# Nanobody recognition of a helix-turn-helix transcriptional regulator

The target is a helix-turn-helix transcriptional regulator from *Paracoccus pantotrophus*.

Target sequence: MKLRAIRESKGLSQAQLGELIGKDQATVQRAETMHKSAKLETYIACADALGVELSDIFTESRSDEEALLVIAYRSASSAARSRVLANLSEAEALPTEDDSRAKKADKGLGG

Starting nanobody, numbered sequentially along the chain: DVQLVESGGGLVQPGGSLRLSCAASESIFRLKSMAWYRQGPGEQRELVAVITYSGGTMYADSVKGRFTISRDNAKNMVYLLMSNLRPEDTAVYYCNRLKEDPWGQGTQVTVSS

The two are predicted to dock like this:
């Protein structure tokens, strides 16, 4: 969820973004925290007002960090790649599901 | 490559009015919220007003009731109608796409008693 970061980068308070979309600060706060009462229409209005795509709000950054990692991995020697994979295979798995095969065009980490 | 061009500034007495204009290329303007900012001497730029592509608006408290932002999507133009001007409104006014590069040269508004 990127709504707060995007709003802050544009220099808007929650109240100001609310005013822009005809809602109050609390409505924007609920959207930013993904409260169960937040409506899709609020997310769409926020994306429109901030000049971003709806998907930009909901994309986890498979971060600049992950993008750089992929570039570095693809550029590395076969031996270096093997060492990286071995190290990661030994690491404790993260609790979140990896969606690297997900299809927002051909940009995902190949599964 | 047409950049942002602000115009319509000038010298005006307190209580007067001015209408600022901003011409932008379609690639900057289309489907985007546009904003007016101002910068007084020795100050940082401050947000004045925002208008979404669909016409939603927001104003800084200091200008509510006095300034009106509008846009003409067919002409890629944004306007700021400033009424009941005060000396405190003296600044260079900039049109911009919510703090994104590029910035224009701005247009000077001077409110002098």
């Amino acid at each position: 969820m990127k709504l707060r970061a995007i709003r802050e980068s544009k220099g808007l308070s929650q109240a100001q973004l609310g005013e822009l979309i005809g809602k109050d600060q609390a409505t924007v706060q609920r959207a930013e925290t993904m409260h169960k009462s937040a409506k899709l229409e609020t997310y769409i209005a926020c994306a429109d007002a901030l000049g971003v795509e709806l998907s930009d709000i909901f994309t986890e950054s498979r971060s600049d960090e992950e993008a750089l990692l992929v570039i570095a991995y693809r550029s590395a020697s076969s031996a270096a790649r093997s060492r990286v994979l071995a190290n990661l295979s030994e690491a404790e798995a993260l609790p979140t599901e990896d969606d690297s095969r997900a299809k927002k065009a051909d940009k995902g980490l190949g599964g | 490559d047409v950049q942002l061009v602000e115009s319509g500034g000038g010298l005006v007495q307190p209580g007067g009015s001015l209408r600022l204009s901003c011409a932008a290329s379609e690639s900057i303007f289309r489907l985007k919220s546009m904003a007016w900012y101002r910068q007084g001497p020795g100050e940082q730029r401050e947000l004045v007003a925002v208008i979404t592509y669909s016409g939603g608006t927001m104003y800084a408290d200091s200008v509510k009731g006095r300034f009106t932002i509008s846009r003409d999507n067919a002409k890629n133009m944004v306007y700021l109608l400033m009424s009941n001007l005060r000396p405190e409104d003296t600044a260079v006014y900039y049109c911009n796409r919510l703090k994104e590069d590029p910035w224009g040269q701005g247009t000077q508004v001077t409110v002098s008693s």

All structures and binding effects described here are computed rather than measured.

## 1. K32Q/Y59I

After K32Q/Y59I, the binder is predicted to hold the target more tightly than the starting design does. In CDR1, K32 donates a hydrogen bond to the backbone of target G51, a loop residue that Q32 only grazes. In CDR2, tyrosine and isoleucine at position 59 both make marginal contact with target E19. These contacts do not explain the gain. The pair is carried forward as the reference, the best design so far.

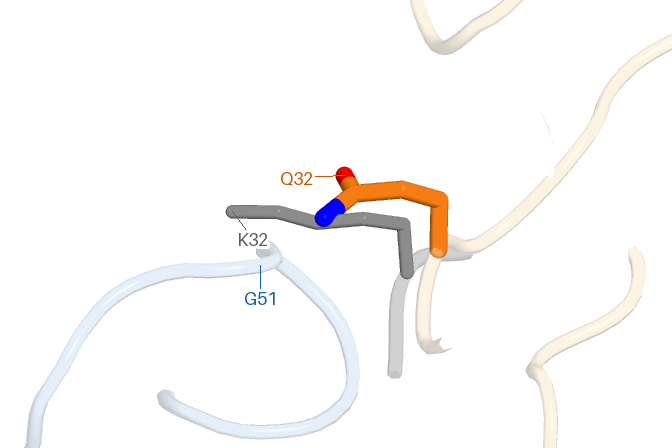
K32Q beside target G51, with the old side chain gray, the new one orange and the target blue. Each close-up shows one of several predicted models, with close polar atoms joined by dashes; the discussion ignores those that don't recur across predictions.

## 2. T52D

The T52D variant's predicted affinity falls sharply. In the reference, T52 of CDR2 rests against target L20 and A49, while the variant has no reliable binding pose. A carboxylate is costly to strip of water, and these nonpolar neighbors probably offer little in return.

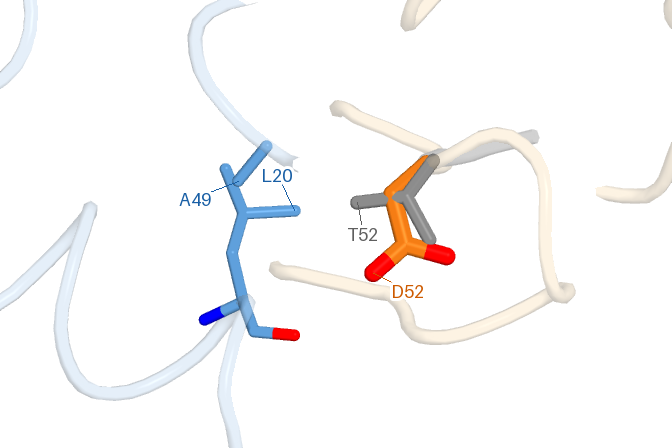
T52D laid onto the reference pose, with target L20 and A49.

## 3. S33T/G56E

Consider S33T/G56E. Relative to the reference, computed affinity is greatly lowered. S33 in CDR1 originally hydrogen-bonds to the backbone of target A49, and G56 in CDR2 brushes target L20. The variant cannot be placed with confidence, and this design alone cannot separate the added methyl group from the added charge.

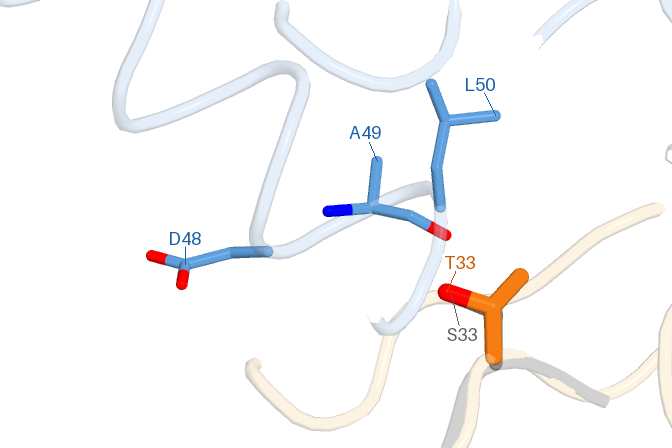
S33T laid onto the reference pose, with target D48, A49 and L50.

## 4. S33W/L98F

After S33W/L98F, the modelled binder holds the target far more loosely than the reference does. Aromatic rings replace both the serine bonded to target A49 and the CDR3 leucine lying against target K10. No dependable pose emerges, perhaps because one or both rings crowd the interface.

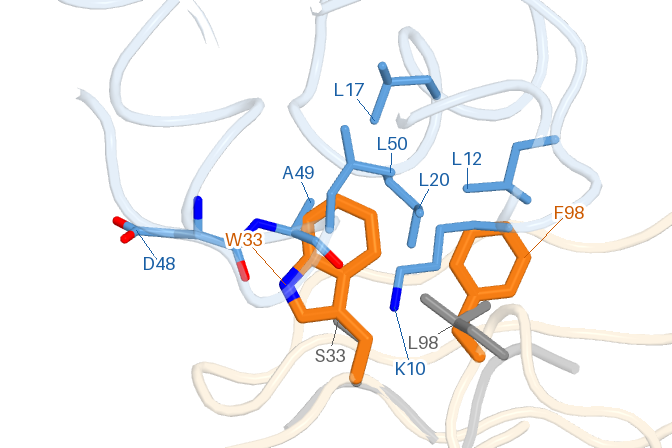
S33W/L98F laid onto the reference pose, with target residues including K10, L20, A49 and L50.

## 5. S33T

The S33T variant's predicted affinity is essentially maintained. Threonine retains a hydroxyl and the hydrogen bond to the backbone of target A49. Its tolerance here points to G56E as the likely liability in design 3. The reference keeps serine.

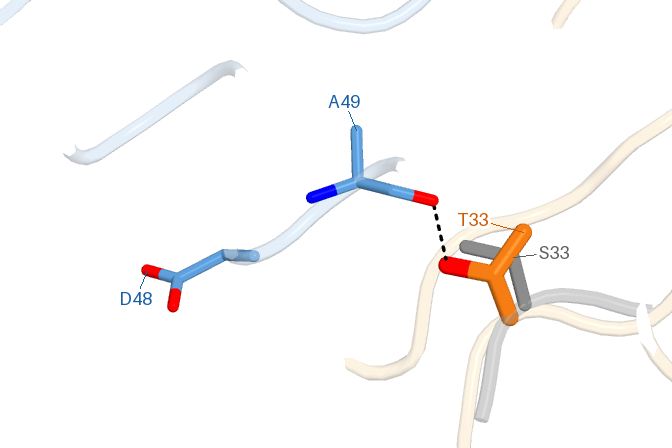
S33T beside target D48 and A49.

## 6. S33L/T57K

Consider S33L/T57K. Its expected affinity lies far below that of the reference. Leucine cannot supply the side-chain hydrogen bond to target A49, and lysine introduces a long, charged group where T57 of CDR2 skims target E19 and L20. Without a trustworthy pose, the cause remains open.

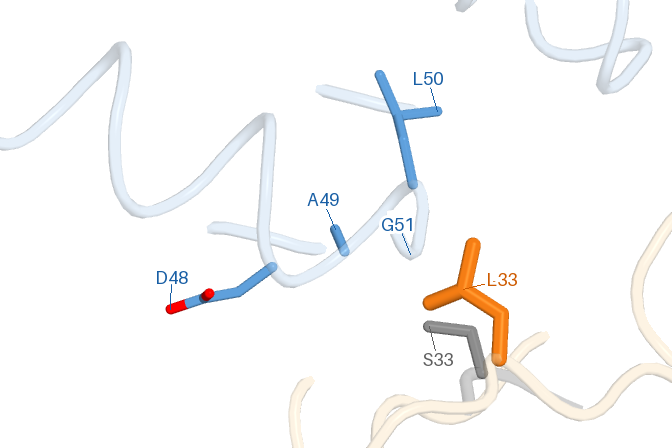
S33L laid onto the reference pose, with target D48, A49, L50 and G51.

## 7. Q32Y/I59Y

After Q32Y/I59Y, the binder is predicted to hold the target more loosely than the reference does. Position 32 still only grazes target G51, and position 59 target E19, so the contacts offer no explanation. As in design 1, the weaker member of the comparison has Y59, although position 32 changes both times.

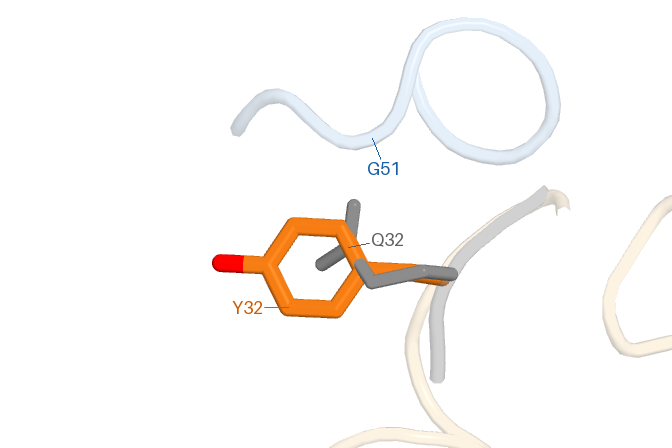
Q32Y beside target G51.

## 8. S33P/K99Q

The S33P/K99Q variant's computed affinity increases. Proline gives up the hydrogen bond to target A49 and instead nestles against target A49, L50 and G51, where a helix passes into a loop. Its compact ring may fit this surface while stiffening CDR1. In CDR3, Q99 lies against target K10 as K99 did, but without pairing like charges. Either substitution could help, and both enter the reference.

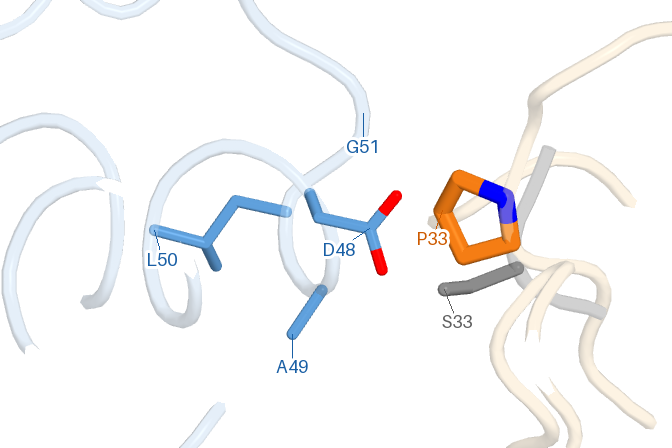
S33P beside target D48, A49, L50 and G51.

## 9. T52S

Consider T52S. Relative to the reference, predicted affinity is raised. Threonine presses against target L20 and A49, whereas serine only lightly touches these and target D48. Removing a methyl group may let CDR2 settle more comfortably while keeping a small, neutral hydroxyl. This design becomes the reference.

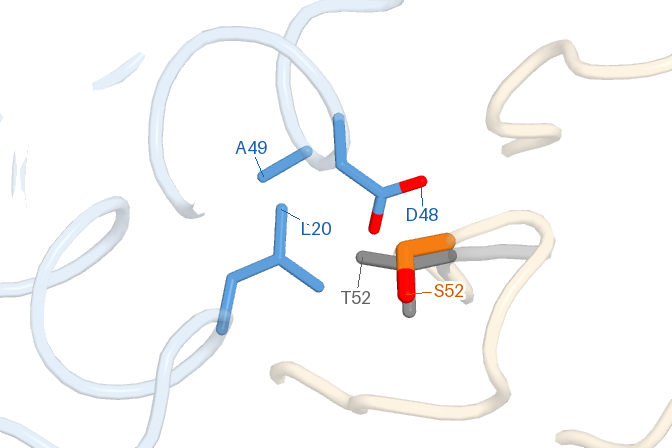
T52S beside target L20, D48 and A49.

## 10. G56Y

After G56Y, the modelled binder holds the target much more loosely than the reference does. Where glycine brushes target L20, tyrosine spreads over target L20, I21 and G22. However, two hydrogen bonds of the reference disappear: from the binder's I59 backbone to target E19, and from its Q99 to the backbone of target S9. The ring apparently gains local contact by disturbing the wider fit.

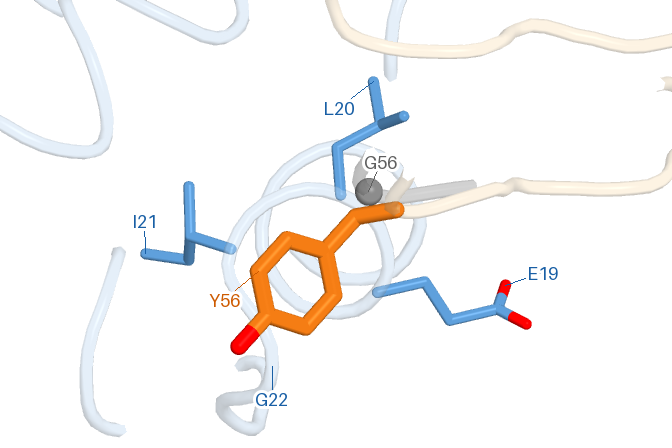
G56Y beside target E19, L20, I21 and G22.

## 11. I51W

The I51W variant's predicted affinity drops steeply. I51 in CDR2 has only slight contact with target L20, and tryptophan has none that persists. The binder loses the hydrogen bonds from S54 to target D48 and from Q99 to target S9. Position 51 usually faces a nanobody's core, so the indole may distort the loop's support.

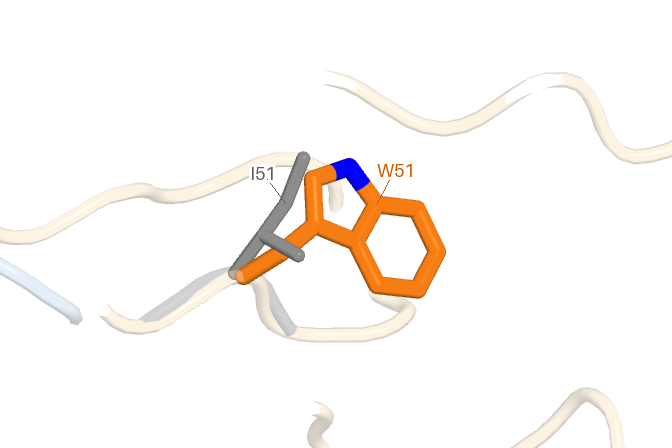
I51W, with the old binder laid onto the new pose and no target residue near enough to draw.

## 12. S52G/I59F

Consider S52G/I59F. Computed affinity is greatly lowered relative to the reference. Glycine still grazes target L20 but loses serine's light contacts with target D48 and A49. F59 preserves the backbone hydrogen bond to target E19. Such modest changes hardly explain the loss, though a more flexible CDR2 or the new ring could contribute.

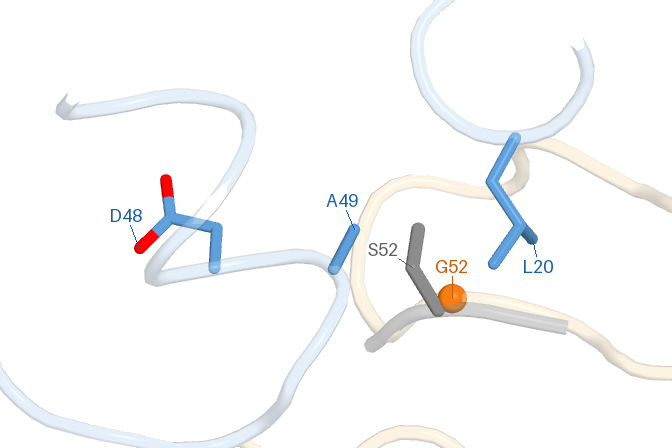
S52G beside target L20, D48 and A49.

## 13. Y53T/S54G

After Y53T/S54G, the binder is expected to hold the target more loosely than the reference does. Within CDR2, T53 forms a hydrogen bond to target D48, which Y53 merely brushes, while G54 loses the one serine made to that carboxylate. The bond from binder Q99 to target S9 also goes. Moving the donor thus accompanies a change at the opposite side of the site.

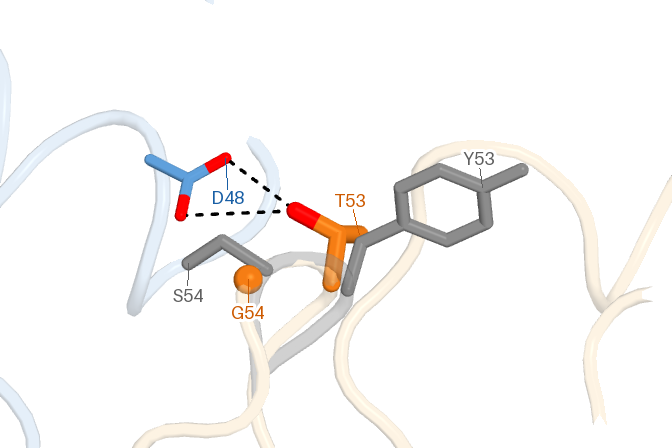
Y53T/S54G beside target D48.

## 14. Y53W/L98S

The Y53W/L98S variant's predicted affinity decreases greatly. W53 loses even the faint contact with target D48. L98 lies against target K10 and L50, whereas the small, polar serine only skims target S9 and K10. The binder's Q99 hydrogen bond to target S9 and its E100 salt bridge with target K10 both vanish. Leucine may brace CDR3, although its replacement is not tested alone.

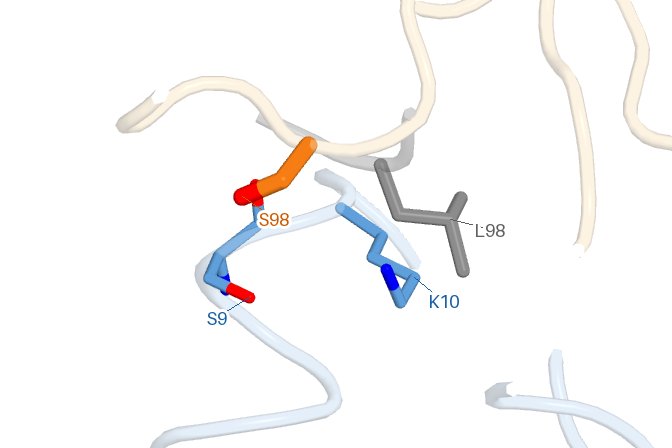
L98S beside target S9 and K10, with the old binder laid onto the new pose.

## 15. V50I/L98D

Consider V50I/L98D. Relative to the reference, modelled affinity is lowered by a wide margin. In CDR2, I50 keeps valine's contact with target L20 and also reaches target L12. D98 forms a salt bridge with target K10, but leucine's nonpolar packing and the bridge from binder E100 are lost. The design appears to exchange one ion pair for another while uncovering target L50, though V50I may share the cost.

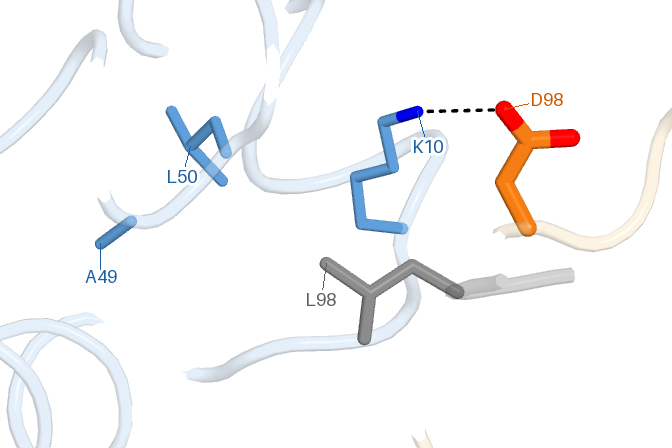
L98D beside target K10, A49 and L50.

## 16. G56I/E100D

After G56I/E100D, the binder is predicted to hold the target far more loosely than the reference does. I56 lies more fully against target L20 than glycine does, but D100, one methylene shorter than glutamate, no longer pairs with target K10. Hydrogen bonds from binder S54, I59 and Q99 are lost as well. The disruption resembles that of G56Y, although the shortened acid may contribute.

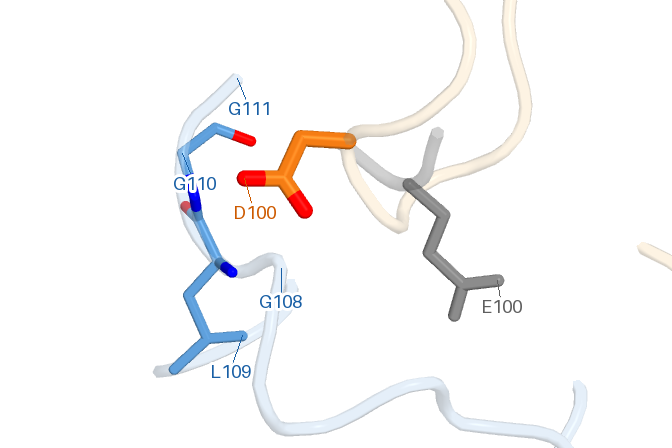
E100D with target G108, L109, G110 and G111, the old binder laid onto the new pose.

## 17. T57L

The T57L variant's computed affinity is about unchanged. Leucine, like threonine, only skims target E19 and L20, suggesting a peripheral position where extra nonpolar surface earns little. The reference retains T57.

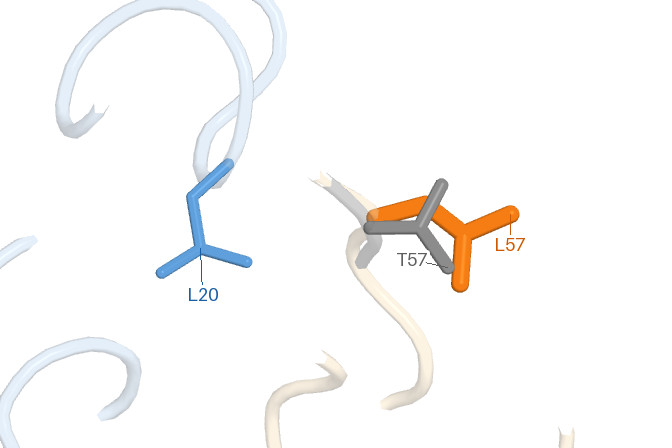
T57L beside target L20.

## 18. Y53T/T57Q

Consider Y53T/T57Q. Predicted affinity is lowered relative to the reference. Q57 remains on the fringe of target E19 and L20. T53 again gains a hydrogen bond to target D48, and binder Q99 again loses its bond to target S9. The parallel with design 13 casts suspicion on Y53T without isolating it.

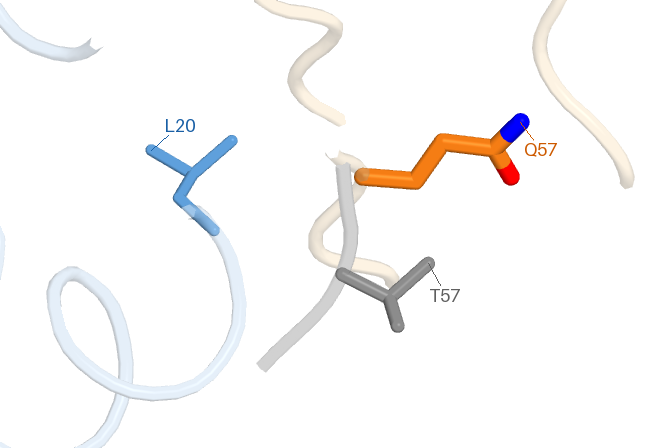
T57Q beside target L20.

## 19. L98Y/E100W

After L98Y/E100W, the modelled binder holds the target more loosely than the reference does. Y98 keeps leucine's contacts with target K10 and L50, reaches target L12 and hydrogen-bonds to the backbone of target A49. Binder R97 also gains a bond to the backbone of target S75. W100, however, gives up the salt bridge with target K10 and finds no lasting partner, a loss that may outweigh these additions.

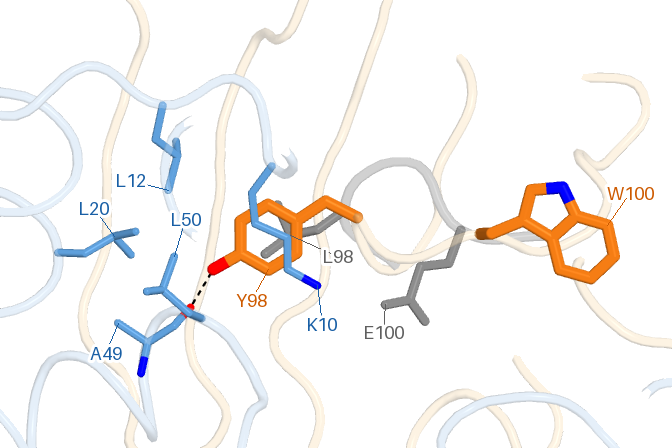
L98Y/E100W with target K10, L12, L20, A49 and L50, the old binder laid onto the new pose.

## The resulting binder

Design 9, carrying K32Q/S33P/T52S/Y59I/K99Q, is the best overall. It has a confidently modelled interface and far higher predicted affinity than the starting nanobody.

Final sequence: DVQLVESGGGLVQPGGSLRLSCAASESIFRLQPMAWYRQGPGEQRELVAVISYSGGTMIADSVKGRFTISRDNAKNMVYLLMSNLRPEDTAVYYCNRLQEDPWGQGTQVTVSS

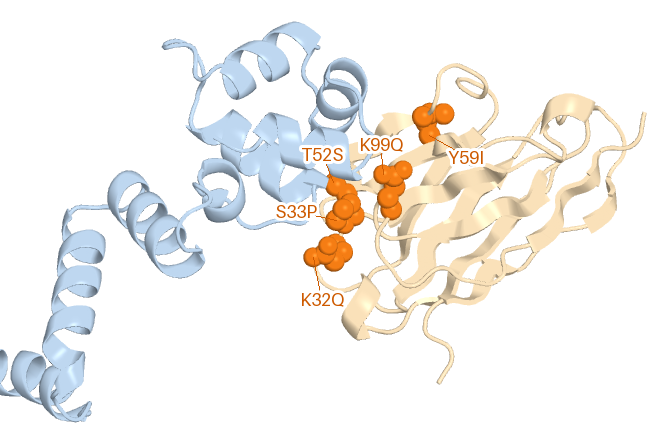
The final complex, with the target pale blue, the binder pale orange and the substituted side chains as orange spheres.

## What the target asks of a binder

The predictions favor moderately sized nonpolar side chains over the target's helical surface. Binder V50 and M58 cover target L20, with M58 extending to target Q16 and E19. Binder P33 fits against target A49 through G51, and binder L98 spans target K10 and L50.

Polar contacts surround this patch. Target K10 pairs with a full-length glutamate at binder position 100, beside a neutral Q99 that bonds to the backbone of target S9. Target E19 engages the binder's framework K64 and I59 backbone, and target D48 accepts a hydrogen bond from binder S54. In the final model, binder Q32 also bonds to the backbone of target G51.

In CDR2, the predictions favor serine at 52, glycine at 56 and isoleucine at 51, while 57 tolerates leucine. They argue against aspartate at 52, tyrosine at 56 and tryptophan at 51. Evidence from paired substitutions, which is less direct, also discourages large residues at 33, small polar ones at 98, and replacing Y53 or E100. A new contact is repeatedly a poor bargain when it costs established bonds elsewhere in the interface.